Redesigning a minibinder against IP08413p

The binder covers a surface of IP08413p, a protein from the melanogaster group of fruit flies, where short helices and loops present aromatic and aliphatic side chains beside a stretch of exposed backbone. All structures and binding outcomes here are computed, not measured.

The target sequence: MSIKIILFLIAIECNQTIGIGLRSLILEAHNRRRAKYGNQPMVLDEELCTECSEYADEIVRNEGVYTENYLEYLYATDPISAKHLQVVCVFREALPRECVRIWFHYRGFAENTKYYRFTAMIWNASTRLGVGLGRIQETRYLVVRYAPPGNILREMASNVPKRPTTFWDAEHIVDHGFEFA

The 67-residue starting binder: VKIKPEDLPRIKHLHRKVPHEVFGPDPNDEEAASMSEAELTLTQADLDELASYGPELTVQDYFAAVA

Computed backbone of the complex, before any changes:
Amino acid sequence: MSIKIILFLIAIECNQTIGIGLRSLILEAHNRRRAKYGNQPMVLDEELCTECSEYADEIVRNEGVYTENYLEYLYATDPISAKHLQVVCVFREALPRECVRIWFHYRGFAENTKYYRFTAMIWNASTRLGVGLGRIQETRYLVVRYAPPGNILREMASNVPKRPTTFWDAEHIVDHGFEFA
Amino acid sequence: VKIKPEDLPRIKHLHRKVPHEVFGPDPNDEEAASMSEAELTLTQADLDELASYGPELTVQDYFAAVA
């Protein structure tokens, strides 16, 4: 068996293992943090994961173009009939699970709109998680979907328990290759 | 949920209390700095008013309207 064939087979095995491991790692990162709030763990949802991978592929086909308007478009039309809430993390030099850590600590000092990724990931009533990853050279796009969708303003206090520690000091989380979505 | 432009100032006021309830004081919100803790606390009346604009009004609906 030639060295080229062996290296090719190893590359295929690594890609498959990385893909399976990614979704479990992102789920664990969410559930660990949800547990800090006394909130229920989520489970991976096969259909949501397929949809996340399809959206990540669309980002790649569009040469990295995506908009928060896609999420805003979905919720603007009918949030009750929407099947999920989506967040995207763009990163280059970190592990994908760092997106979850940043969402947990980042409260939008650069833009005060960013806390909704934190509240989405903690949202007690969301029970299913989807994860997909896209890549263009060194830039990666983590796509995450939550279902049922959260972030309903009047239900915030019952789904995101009050935390005595302020998150506004998360400015010390520096993005050296992240683009927050 | 689409937010009517005439409702936006009131929703903005109510929304200010939401991150305060979850995270505590926002050092970047100068208007909130002039408000007492009682003024920044969500009341049942506040929640009922939020529901009047749409029972599933979301954070993303708000940020889309202010964008």

The binder's first helix lays H15, P19 and F23 against target Y115. Its third helix reaches target R154, the following loop pairs with the backbone of target N151 and L153, and its fourth helix meets target Y115 and Y116. Each mutant is made from, and compared with, the best design so far, called the reference.

Our model estimates that N28D with V66A diminishes binding. Binder N28 only grazes target F109, and neither D28 nor position 66 has a steady contact. Elsewhere, binder F23 and P27 leave target W168, and Q60 trades its hydrogen bond to target N151 for packing on L71. Any effect seems indirect.

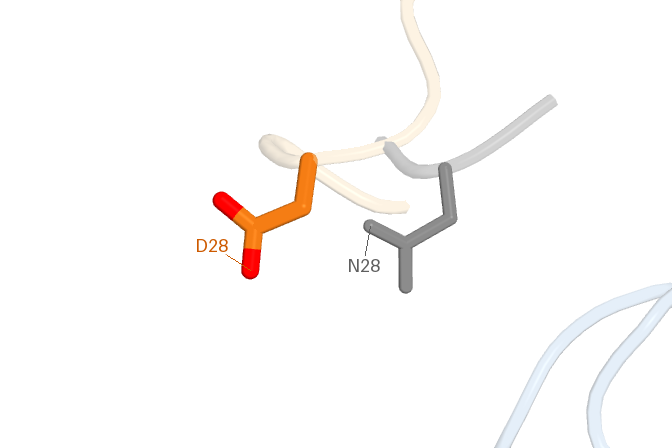
N28D, with the old binder laid onto the new pose and no target residue close enough to draw; close-ups show old side chains gray, new ones orange and target residues blue. Here and below, any dashes link polar atoms that lie close in one sampled model; only those that persist from model to model count as bonds in the text.

The binder with H15Y, V18Y and E56V is expected to bind far less avidly than the reference. No reliable pose emerges. Binder H15 hydrogen-bonds to and packs against target Y115, V18 rests on target L153 and M156, and E56 brushes target I152. Two tyrosines a helical turn apart may be too bulky here.

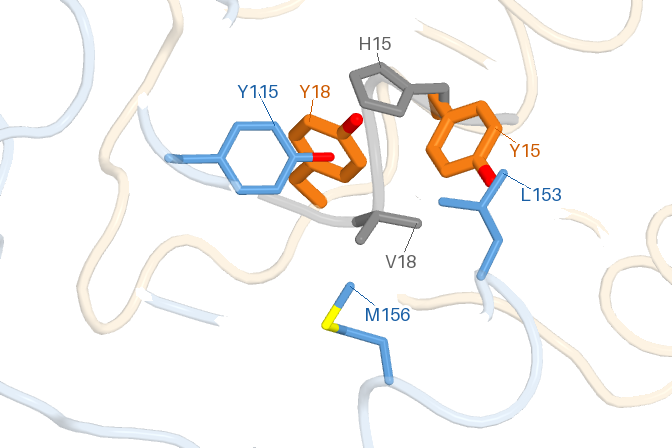
V18Y and H15Y laid onto the reference pose, with target Y115, L153 and M156.

Introduced into the reference, V18S, F23Y and A51E produce a large predicted loss in binding. The placement becomes uncertain. Serine removes hydrophobic surface facing target L153 and M156, while tyrosine adds a hydroxyl to a ring nestled among target R107, Y115, F118, F167 and W168. Either could be costly; binder A51 scarcely reaches target R154.

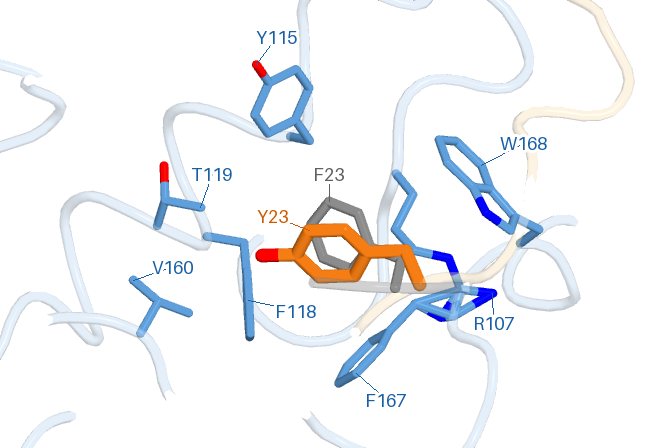
F23Y laid onto the reference pose, with target residues including R107, Y115, F118 and W168.

Our model estimates that P25Y, L57M and F63M sharply diminish binding. It cannot place this mutant with confidence. Binder P25 and L57 make backbone hydrogen bonds to target W168 and L153, respectively, and L57 also packs on L153. Binder F63 covers target N112, T113, Y115 and Y116, where flexible methionine may be a poor substitute for a flat ring.

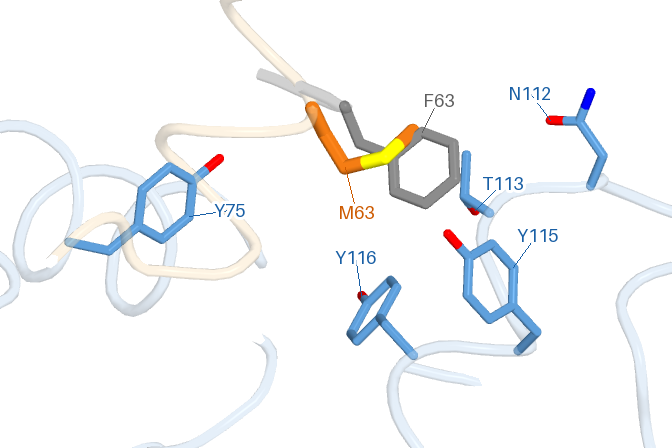
F63M laid onto the reference pose, with target Y75, N112, T113, Y115 and Y116.

With P55E and Q60K, the binder should, by prediction, bind much less avidly. Again the pose is unresolved. Binder P55 hydrogen-bonds through its backbone to target R154, and Q60 packs on target Y116 and N151, hydrogen-bonding to the latter. Losing proline may loosen the loop, and lysine cannot reproduce an amide's bonding pattern.

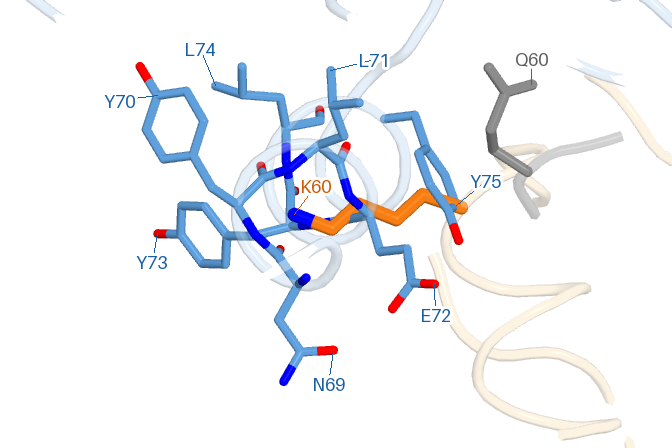
Q60K laid onto the reference pose, with target N69 through Y75.

Introducing H15L and D61M brings a steep computed loss in binding. There is no trustworthy complex to inspect. Leucine cannot make the side-chain hydrogen bond from binder H15 to target Y115, whereas D61 only skims target Y75. That makes position 15 the likelier cause, though unproven.

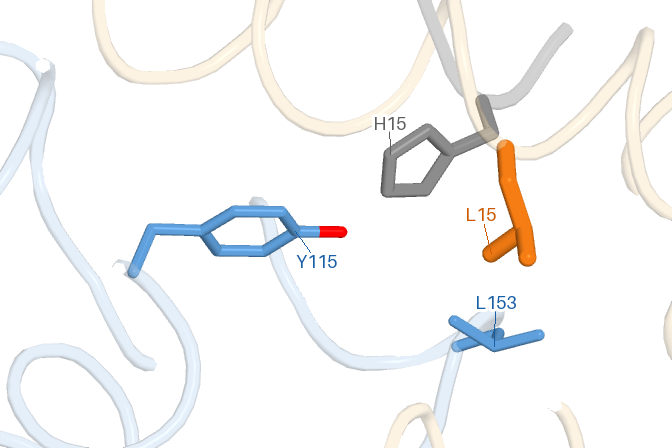
H15L, with target Y115 and L153.

Our model estimates that L47F, D61Q and F63M greatly weaken binding. The model finds no convincing arrangement. Binder L47 lies against target R154, where phenylalanine may fit less well, and D61 is marginal. The F63 ring is again taken from target Y115 and Y116, but its share of the loss cannot be separated.

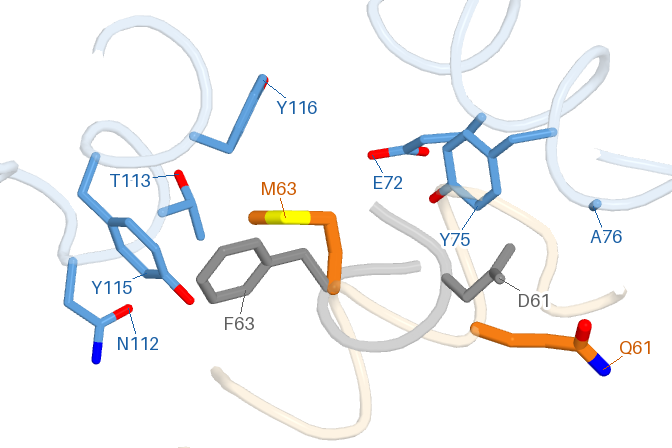
F63M and D61Q laid onto the reference pose, with target residues including Y75, T113, Y115 and Y116.

The binder with P19L, M35E and E56G is predicted to bind more avidly than the reference. Binder P19 packs on target Y115; leucine keeps that contact, reaches target A110 and generally suits a helix better. Position 35 stays off the interface, and 56 still just brushes target I152. Binder V22 gains target A157, while V18 loses L153 and F63 loses N112. Leucine is a plausible but untested cause, and all three changes enter the reference.

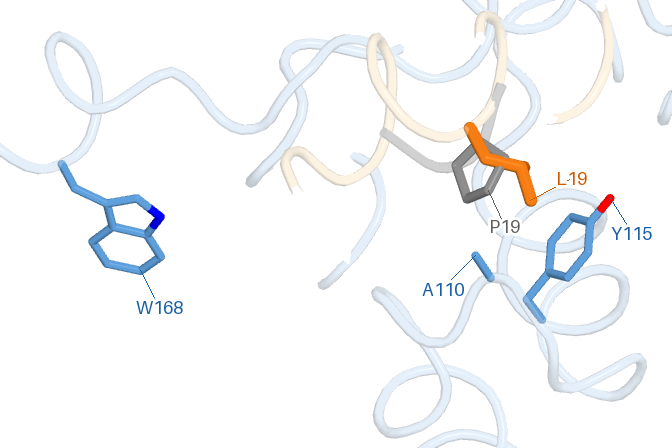
P19L, with target A110, Y115 and W168.

Added to this reference, K2E and S34G produce a predicted gain in binding. Neither position holds a steady target contact before or after, and binder V59 loses its packing on target Y116, so the contacts do not explain the gain. Both changes are carried forward.

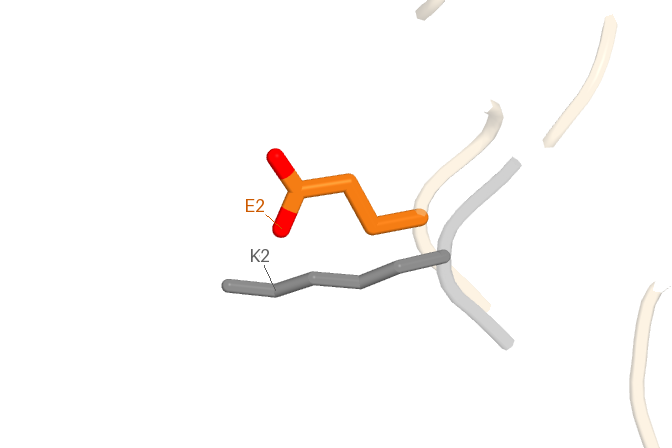
K2E, with no target residue close enough to draw.

Our model estimates that A51V with F63N reduces binding. Binder V51 packs on target R154, which alanine hardly reached, but N63 keeps only target T113, giving up Y115 and Y116. The lost aromatic packing probably outweighs this gain and the new contacts with target P79 and W168.

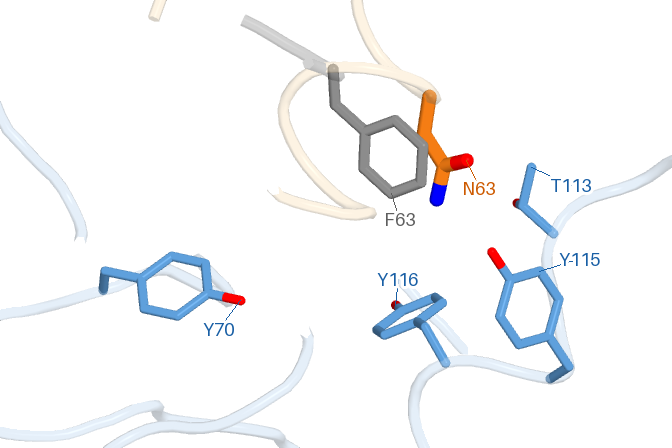
F63N, with target Y70, T113, Y115 and Y116.

The binder carrying F23Y and L47M is expected to hold the target less avidly than the reference. Binder Y23 retains target R107, Y115 and F118 but exchanges G108 and T119 for F109 and W168, and the following loop also settles on W168. Binder M47 largely lets go of target R154. Either the altered seating of the ring or that loss could be responsible.

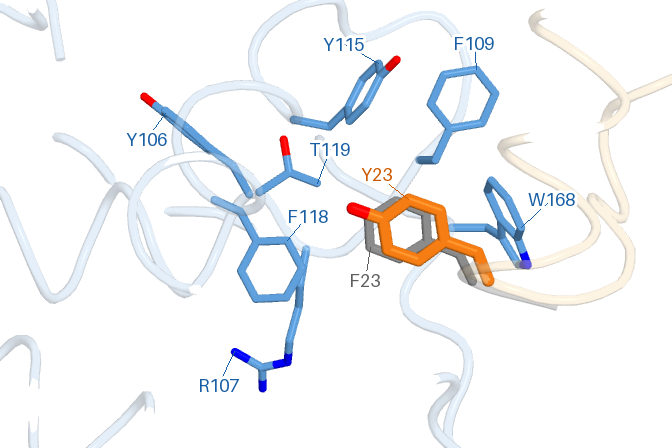
F23Y, with target residues including R107, F109, Y115, F118, T119 and W168.

Placed in the reference, V22I and T58V cause a large modelled loss in binding. Both keep their partners: binder 22 on target M156, A157 and V160, and binder 58 on target N151 and I152. Yet the pose shifts, with binder F23 losing target R107 and T119, F63 losing Y115, and contacts forming at W168. Perhaps the extra carbon at 22 wedges the surfaces apart, or the threonine hydroxyl helps start the fourth helix.

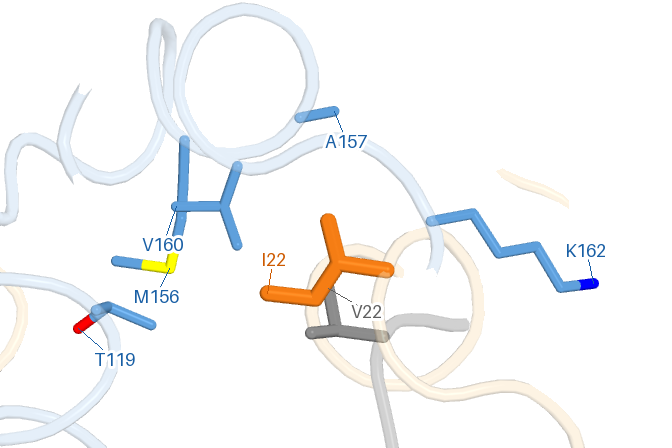
V22I, with target T119, M156, A157, V160 and K162.

Our model estimates that H15V, Q60M and F63Q lower binding. Binder V15 packs on target L153, abandoning Y115 and its hydrogen bond. Binder Q60 is only a glancing contact in this reference, and methionine packs on target N69, Y116 and N151. Binder Q63 hydrogen-bonds to the target T113 backbone and keeps Y116, but also leaves Y115. The pose moves, suggesting that the new contacts do not replace the grip on that tyrosine.

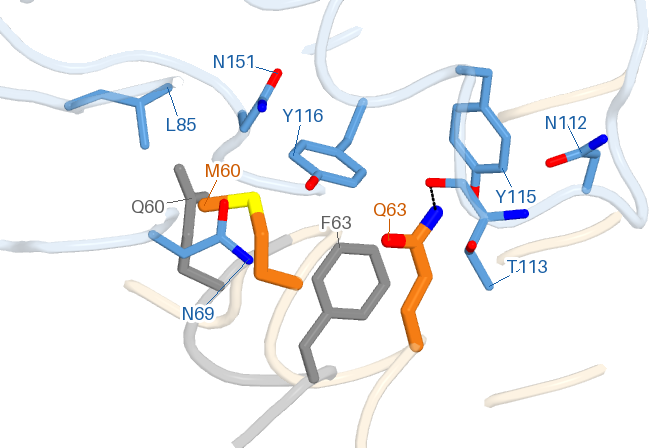
Q60M and F63Q, with target residues including N69, T113, Y115, Y116 and N151.

With F23Y and D26E, the binder is predicted to bind less avidly than the reference. Binder Y23 again loses target G108 and T119, this time reaching F167. Binder D26 packs on target F109 and hydrogen-bonds to the A110 backbone; the longer glutamate keeps F109 and adds W168 but loses that bond. Both positions may depend on an exact side-chain length.

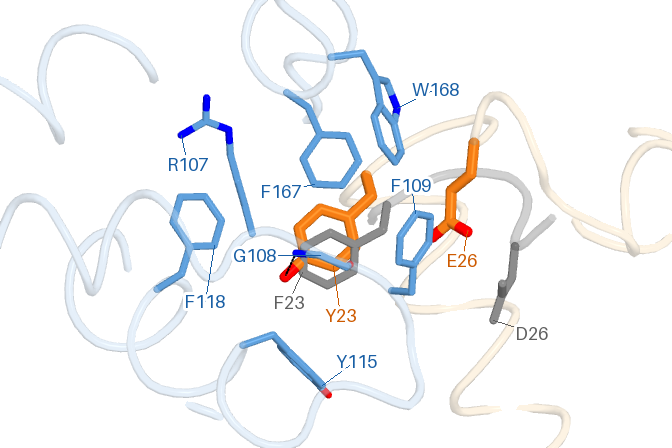
F23Y and D26E, with target residues including R107, G108, F109, Y115, F118 and W168.

Introduced together, D61P and F63M produce a severe predicted loss in binding. Binder 61, previously without a steady contact, now packs on target Y116, while M63 leaves target T113, Y115 and Y116 and only grazes Y66, Q86 and V88. The pose shifts, bringing the binder's N-terminal region against target Y75 and T77. Proline may distort the fourth helix just as it loses its aromatic anchor.

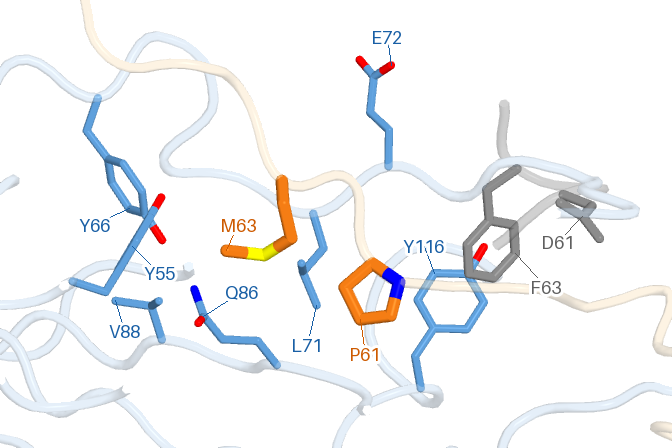
F63M and D61P, with the old binder laid onto the new pose and target residues including Y66, Q86, V88 and Y116.

The best design carries K2E, P19L, S34G, M35E and E56G. It has a confidently modelled interface and is predicted to bind far better than the starting binder.

Its sequence: VEIKPEDLPRIKHLHRKVLHEVFGPDPNDEEAAGESEAELTLTQADLDELASYGPGLTVQDYFAAVA

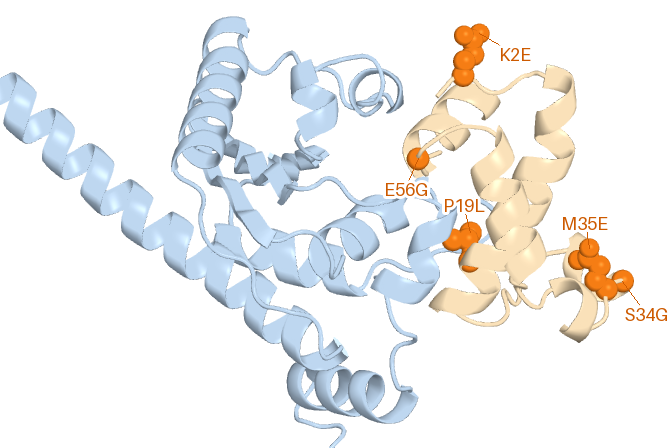
The whole final complex, with the target pale blue, the binder pale orange and side chains that differ from the start as orange spheres.

The predictions favor a binder that surrounds target Y115, with a hydrogen-bonding histidine at 15, leucine at 19 reaching target G108 and F109, and phenylalanines at 23 and 63. They favor compact valines at binder 18 and 22 against target M156, leucines at 47 and 50 against target R154, and a short aspartate at 26 for the target A110 backbone. Binder L57, T58 and V59 should keep their register along target N151 to L153, with its backbone hydrogen bonds.

Since changes always came in groups, the cautions are inferences. Every mutant that replaced binder H15 or F63, or put tyrosine at 23, is predicted to bind worse, and extra contact with target W168 never rescued one. The predictions favor avoiding those changes, added bulk at 18 or 22, and proline within the fourth helix.